Researcher: Which surface of the target does this antibody Fv cover? The target is glucose-inhibited division protein B from Oceanospirillales.

Target sequence: MLGLLTACADPVMERSLDRLVTYQSGYNGRDVITEGTVRMFDDPLHYWIEDAQLNRVAIEPAALVADHVGERVRVQGRFMVNRDGGRLIRASEVTLAED

Starting Fv: VH: QVQLQESGPGLVAPSQSLSITCTVSGFPVSKAIWNWVRQPPGKGLEWLGMILVLGSTNYNSALKSRLSISKDNSKSQVFLKMNSLHTDDTARYYCARSWSEDPGYWGQGTTVTVSS VL: DIVLTQSPASLSASVGETVTITCRASGNINKYLAWYQQKQGKSPQLLVYYTNHLMDGVPSRFSGSGSGTQYSLKINSLQPDDFGSYYCQHNEKLITFGGGTKLEIK

The two are predicted to dock like this:
Amino acid sequence: MLGLLTACADPVMERSLDRLVTYQSGYNGRDVITEGTVRMFDDPLHYWIEDAQLNRVAIEPAALVADHVGERVRVQGRFMVNRDGGRLIRASEVTLAED
Amino acid sequence: QVQLQESGPGLVAPSQSLSITCTVSGFPVSKAIWNWVRQPPGKGLEWLGMILVLGSTNYNSALKSRLSISKDNSKSQVFLKMNSLHTDDTARYYCARSWSEDPGYWGQGTTVTVSS
Amino acid sequence: DIVLTQSPASLSASVGETVTITCRASGNINKYLAWYQQKQGKSPQLLVYYTNHLMDGVPSRFSGSGSGTQYSLKINSLQPDDFGSYYCQHNEKLITFGGGTKLEIK
Repeated sequence: MLGLLTACADPVMERSLDRLVTYQSGYNGRDVITEGTVRMFDDPLHYWIEDAQLNRVAIEPAALVADHVGERVRVQGRFMVNRDGGRLIRASEVTLAED
Repeated sequence: QVQLQESGPGLVAPSQSLSITCTVSGFPVSKAIWNWVRQPPGKGLEWLGMILVLGSTNYNSALKSRLSISKDNSKSQVFLKMNSLHTDDTARYYCARSWSEDPGYWGQGTTVTVSS
Repeated sequence: DIVLTQSPASLSASVGETVTITCRASGNINKYLAWYQQKQGKSPQLLVYYTNHLMDGVPSRFSGSGSGTQYSLKINSLQPDDFGSYYCQHNEKLITFGGGTKLEIK
């Protein structure tokens, strides 16, 4: 087909944490939807989501997840890998996930 | 130096309500998760609930209908209210600041006796 | 809700012995398990979090281990200060404490 320009933009990529972690370089800078359980640590204070295999991605801003500690959430945002290899989603939306 | 001091009524009649205040010094109440835990005489620890950083609450599922946890950041206080008291609610009641997700720093507790 | 079952309920041991206390969860808690010590007449103290991380000031003769549904606290070379009650606690699905283990001097 000549033009695959019929879609204005690709849908936000919905991916498991396992795929985001395994293929992190390929997702760097991309908008994603993923799910996981919110966890936190105090030193330094930060929040992340994790799956049952403990694949982890940090979430910012903290205000979107701070009151969901221990809950499974659905997160939409920009996935980024920092210089130290840390994974982060700069979230635009966080909602409770269905089981 | 962070200090937690629980203050409650001591003796309360059945069917009435319990109110306990945790007064916090040395740490901003707005920046932590706060837990309530009780311990009946000679028995183990029972988690009652928590209030998260932005004010959401989670409760022990067996007691949820009777519990209310709140806080006042400006007064450095955390509050527990329990309705419809029964003699089985006799216990020492603790407030505790979380270390990460676990109750890590505890007050001395206050004893509440529910008796007619 | 995930229930924690501690064993033994009570244990007598001599100073210098090594003891192990166990905690079994009714469902996977992903290593989100903590241990507390409570001396008689005192508030509980958090000793271990996330299975095997010691709080500051806790002696290295304490160690935690486990995964999934099975967890243990081991105390090497018991000291007089170690006697009291021990509780496990998980935070995987809200917070639940185990029933406790009373460690008494023999």

Modeller: It covers a patch of strands and loops where target R39 and R56 lie among acidic residues, including D42, E50 and D67, and the nonpolar M40, F41 and V69. Numbering is sequential along each chain, without an antibody scheme. All structures and binding verdicts here are predictions from a modelled interface, not measurements.

Researcher: With the starting Fv as the baseline, what does light-chain N91S/K93R do?

Modeller: It is inferior by the score. In CDR-L3, N91 hydrogen-bonds to target R39 through both backbone and side chain, while K93 has no stable contact. The variant has no reliable pose. Serine may be too short to reach the arginine, though the two mutations cannot be separated.

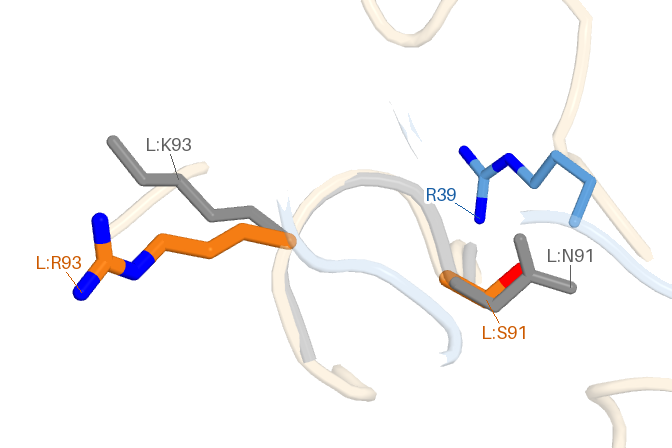
Light-chain N91S/K93R overlaid on the baseline pose near target R39, with old side chains gray, new ones orange and target residues blue. Dashes in these pictures mark polar contacts in a single prediction; the discussion ignores those that don't recur across predictions.

Researcher: What about light-chain Y49I/Y50R?

Modeller: This variant is also inferior. Framework Y49 rests against target F41, and Y50 in CDR-L2 hydrogen-bonds to target R56. The new contacts are uncertain, but both rings are gone, and an arginine beside target R56 could be repelled.

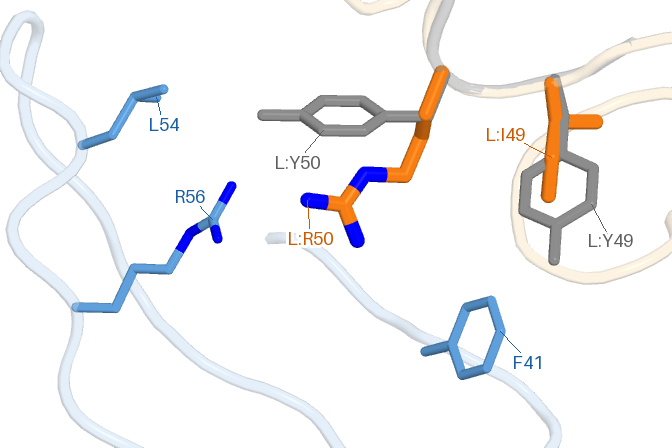
Light-chain Y49I/Y50R on the baseline pose, with target F41, L54 and R56.

Researcher: And heavy-chain S100W with light-chain Y50M?

Modeller: By the score, it is inferior. Heavy-chain S100 in CDR-H3 fits against target F41 and hydrogen-bonds with target D42. Tryptophan may crowd that spot, while methionine lacks the hydroxyl that light-chain Y50 offers target R56. No dependable pose is available to confirm either idea.

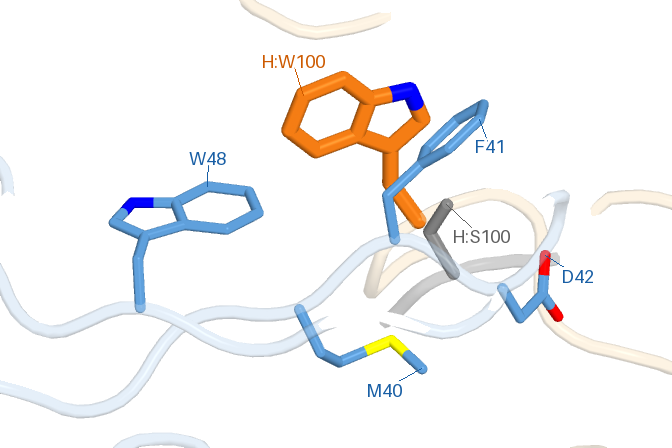
Heavy-chain S100W with target M40, F41, D42 and W48.

Researcher: How does heavy-chain S100R/E101L fare?

Modeller: It is far inferior by the score. Heavy-chain E101 lies against target R39, M40 and V69, forming a salt bridge to the arginine and a hydrogen bond to the methionine backbone. Leucine can form neither, and arginine is much bulkier than the serine it replaces. Either could explain why the variant finds no clear placement.

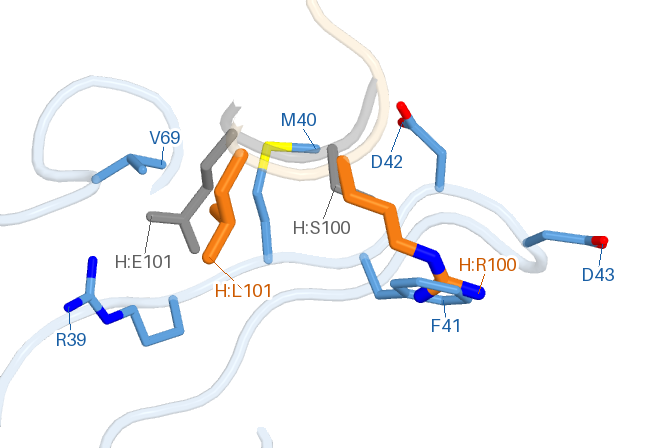
Heavy-chain S100R/E101L on the baseline pose, with target R39 through D43 and V69.

Researcher: What happens with heavy-chain L54N/E101P?

Modeller: The result is far inferior to the baseline. Heavy-chain L54 in CDR-H2 touches target A63 and D67, and its backbone hydrogen-bonds to that aspartate. The variant's pose is unresolved. Asparagine offers less nonpolar surface, while proline removes the charge facing target R39 and may distort CDR-H3.

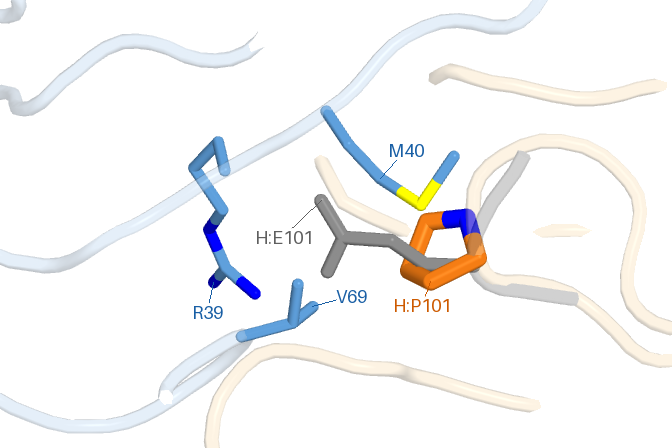
Heavy-chain E101P on the baseline pose, beside target R39, M40 and V69.

Researcher: And light-chain Y50L/N91S?

Modeller: That pair is far inferior by the score. The original side chains hydrogen-bond to target R56 and R39, respectively. The replacements cannot be placed reliably, but weakening the polar contacts to both arginines at once is a plausible cause.

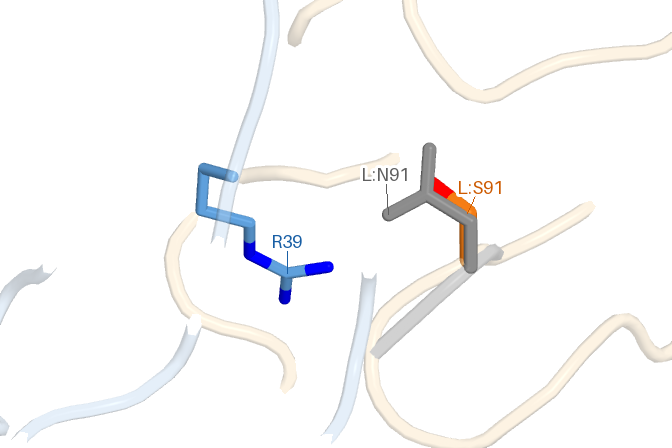
Light-chain N91S on the baseline pose, near target R39.

Researcher: What does light-chain Y32H/E92R give?

Modeller: A far inferior variant. Y32 in CDR-L1 lies against target R39 and E50 and hydrogen-bonds to target E50 and R56, while light-chain E92 forms a salt bridge with target R39. No trustworthy pose emerges. Histidine may fall short of the tyrosine's partners, and the new arginine would face a like charge.

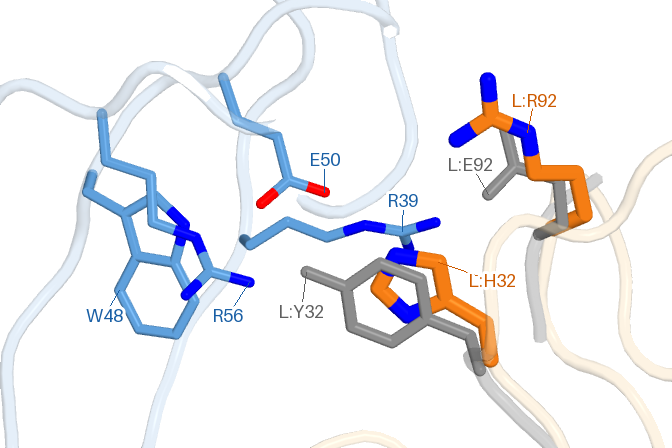
Light-chain Y32H/E92R on the baseline pose, with target R39, W48, E50 and R56.

Researcher: How about heavy-chain S100D/E101Q?

Modeller: By the score, this is far inferior. Aspartate would put a negative charge where serine bonds with the acidic target D42, and glutamine gives up the salt bridge to target R39. That reading rests on the old contacts, since the new arrangement is uncertain.

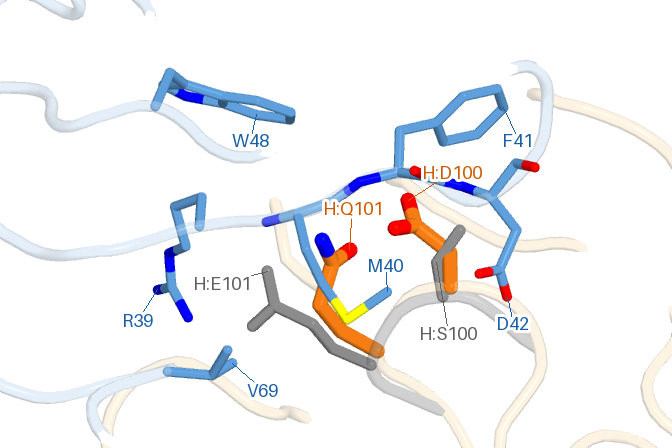
Heavy-chain S100D/E101Q on the baseline pose, with target R39 through D42, W48 and V69.

Researcher: And heavy-chain W99Q with light-chain Y32D?

Modeller: It is about level by the score, so the baseline stays. Heavy-chain W99 leans on target D42, whereas glutamine finds no lasting partner. Light-chain D32 trades the tyrosine's contacts for salt bridges with target R15 and R19. The Fv adopts a different pose, so the tie does not show that the original site tolerates these mutations.

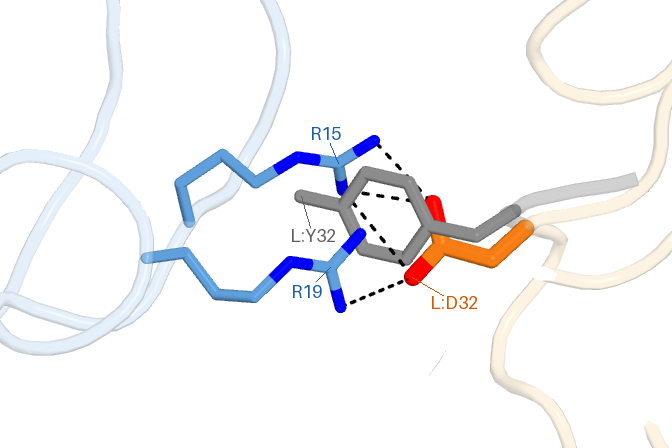
Light-chain Y32D with target R15 and R19, the old binder overlaid on the new pose.

Researcher: What comes of light-chain Y32N/E92Y?

Modeller: It scores as inferior. The mutations remove the ring lying against target R39 and E50, along with a salt bridge to that arginine. With no settled pose, I can only infer that a tyrosine at light-chain 92 does not make up for those losses.

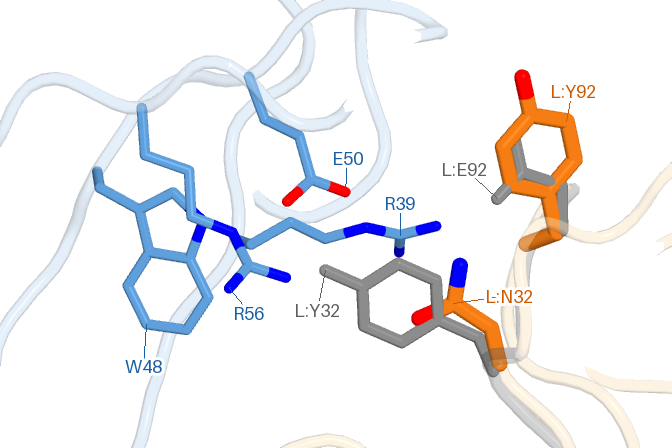
Light-chain Y32N/E92Y on the baseline pose, beside target R39, W48, E50 and R56.

Researcher: What about heavy-chain E101M with light-chain E92D?

Modeller: It is far superior by the score and becomes the baseline. Heavy-chain M101 keeps the packing against target R39, M40 and V69, while light-chain D92 only grazes target R39 and G70. Both glutamate salt bridges to target R39 disappear, as do the hydrogen bond to target M40 and the backbone bond from light-chain N91. Elsewhere, heavy-chain W99 gains contact with target F41, and light-chain K93 forms a salt bridge with target E71.

Researcher: How does that square with the earlier mutations at heavy-chain 101?

Modeller: It shows that the charge there is dispensable, at least in this combination. Flexible, unbranched methionine may suit the partly nonpolar patch better than leucine, proline or glutamine. But each of those comes with another mutation that could be responsible, and here light-chain E92D may share the credit.

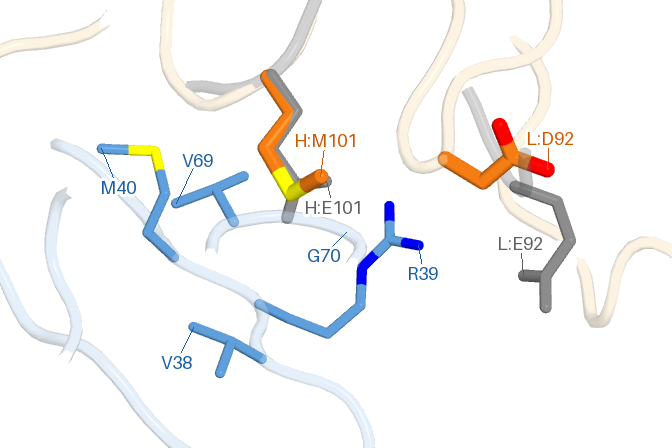
Heavy-chain E101M and light-chain E92D with target V38, R39, M40, V69 and G70.

Researcher: From that baseline, what does heavy-chain L54R with light-chain K93S do?

Modeller: It is far inferior by the score. Serine cannot keep the lysine's new salt bridge to target E71, and arginine replaces the leucine resting on target A63 and D67. An arginine near an aspartate might look attractive, yet the variant has no convincing pose.

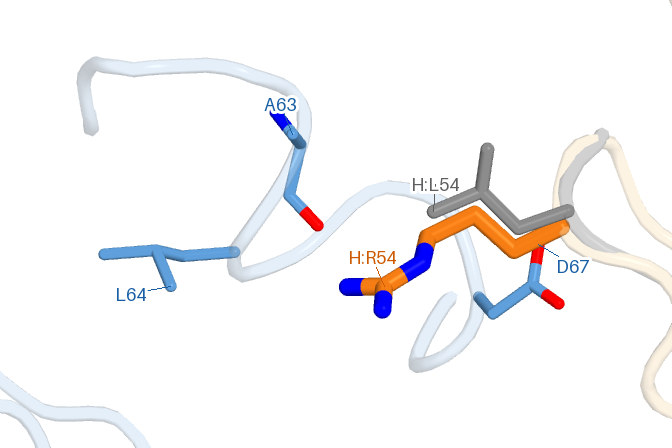
Heavy-chain L54R on the baseline pose, with target A63, L64 and D67.

Researcher: And heavy-chain V53L/S98N?

Modeller: The score puts it as far inferior. In this baseline, heavy-chain V53 bonds to target D67 through its backbone, and heavy-chain S98 just brushes target D42. Those contacts do not explain so large a drop, and the new ones are unresolved. The larger side chains might disturb the loops.

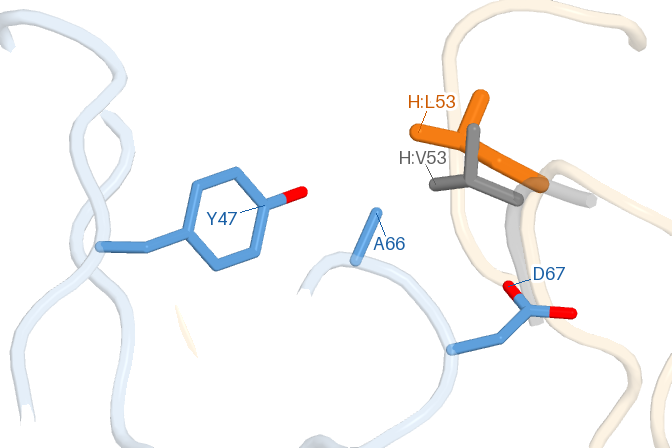
Heavy-chain V53L on the baseline pose, near target Y47, A66 and D67.

Researcher: How does heavy-chain V53L/S100D compare?

Modeller: It too is far inferior. Aspartate again replaces the serine hydroxyl that bonds to the backbone of target D42, and leucine may shift the loop holding target D67. The pose is uncertain, and neither mutation appears alone, so the blame cannot be divided.

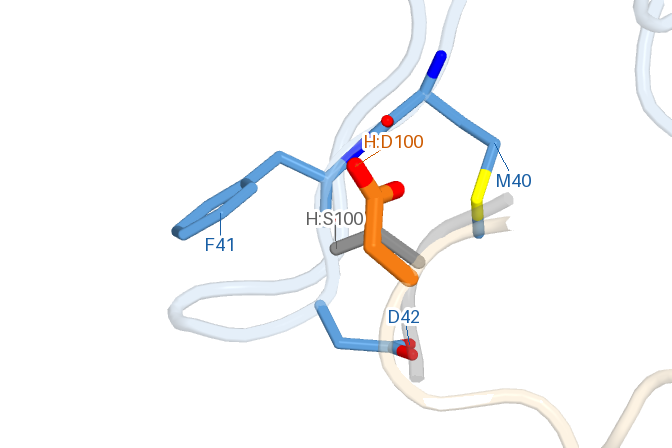
Heavy-chain S100D on the baseline pose, with target M40, F41 and D42.

Researcher: What about heavy-chain S100I/M101Q?

Modeller: By the score, the variant is far inferior. Isoleucine has no hydroxyl for target D42 and adds branching beside target F41. Glutamine is about as long as methionine but would bring a polar tip toward target M40 and V69. Both are plausible costs, though the variant cannot be positioned with confidence.

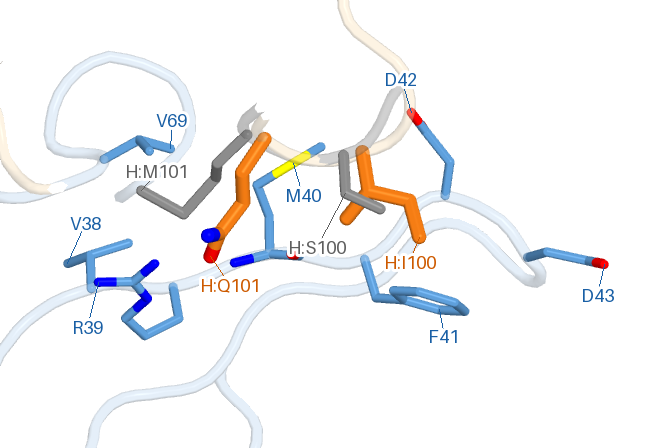
Heavy-chain S100I/M101Q on the baseline pose, with target V38 through D43 and V69.

Researcher: And heavy-chain L54V with light-chain D92W?

Modeller: That combination is far inferior to the baseline. Valine may not reach target A63 and D67 as leucine does, and tryptophan may be too large where aspartate only skims target R39 and G70. There is no firm pose to distinguish these explanations.

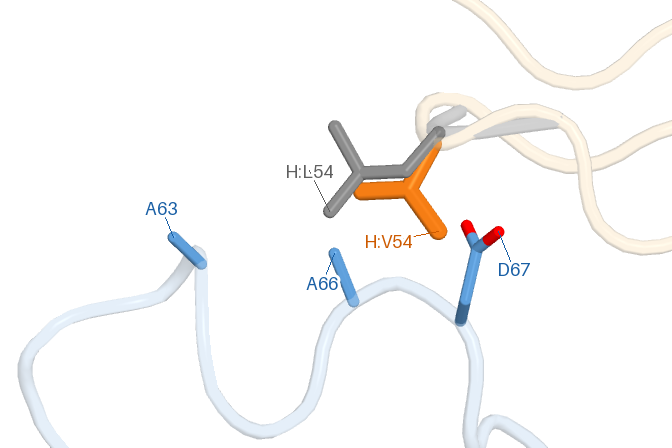
Heavy-chain L54V on the baseline pose, beside target A63, A66 and D67.

Researcher: What does heavy-chain W99Y/D102N do?

Modeller: It is superior by the score, and both mutations are kept. The tryptophan lies against target F41, D42 and D43. Tyrosine retains contact with both aspartates and adds a hydrogen bond to target D43, which suggests that a polar-tipped ring suits this acidic loop. Light-chain Y50 now touches target F41, and light-chain N91 regains its backbone bond to target R39. Heavy-chain 102 has no stable contact before or after, but removing its negative charge could also help near an acidic surface.

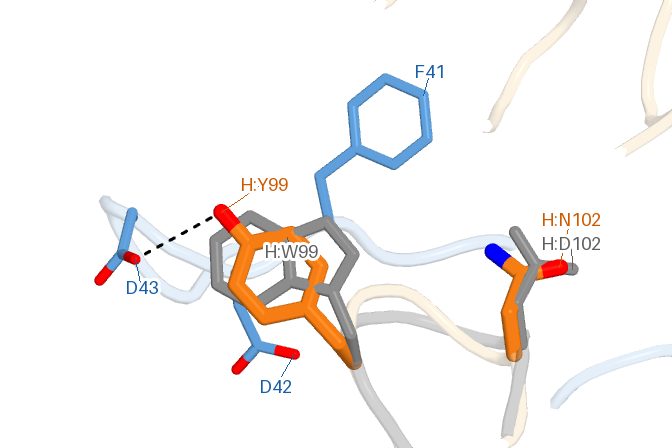
Heavy-chain W99Y/D102N with target F41, D42 and D43.

Researcher: Which design is best overall?

Modeller: The one carrying heavy-chain W99Y/E101M/D102N and light-chain E92D. It is far superior to the start by the score, and its interface is predicted with confidence.

Its sequence: VH: QVQLQESGPGLVAPSQSLSITCTVSGFPVSKAIWNWVRQPPGKGLEWLGMILVLGSTNYNSALKSRLSISKDNSKSQVFLKMNSLHTDDTARYYCARSYSMNPGYWGQGTTVTVSS VL: DIVLTQSPASLSASVGETVTITCRASGNINKYLAWYQQKQGKSPQLLVYYTNHLMDGVPSRFSGSGSGTQYSLKINSLQPDDFGSYYCQHNDKLITFGGGTKLEIK

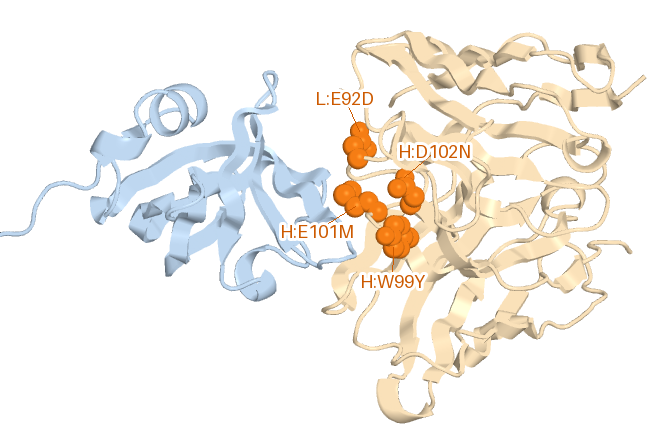
The whole final complex, with the target pale blue, the binder pale orange and side chains that differ from the start as orange spheres.

Researcher: So what does this target want from a binder?

Modeller: In the heavy chain, the predictions favor a hydrogen-bonding aromatic at 99 beside target D42 and D43, a small serine at 100 against target F41 and D42, and methionine at 101 across target R39, M40 and V69. They also favor leaving heavy-chain 52 to 56 intact, where the loop holds target D67 largely through its backbone.

In the light chain, they favor tyrosines at 32, 49 and 50 for target R39, F41, E50 and R56, asparagine at 91 for target R39, a short aspartate at 92, and lysine at 93 for target E71. They disfavor bulk or charge at heavy-chain 100, large side chains at light-chain 92, and new arginines facing target R39 or R56. Because every variant pairs two mutations, these preferences for single positions remain inferences.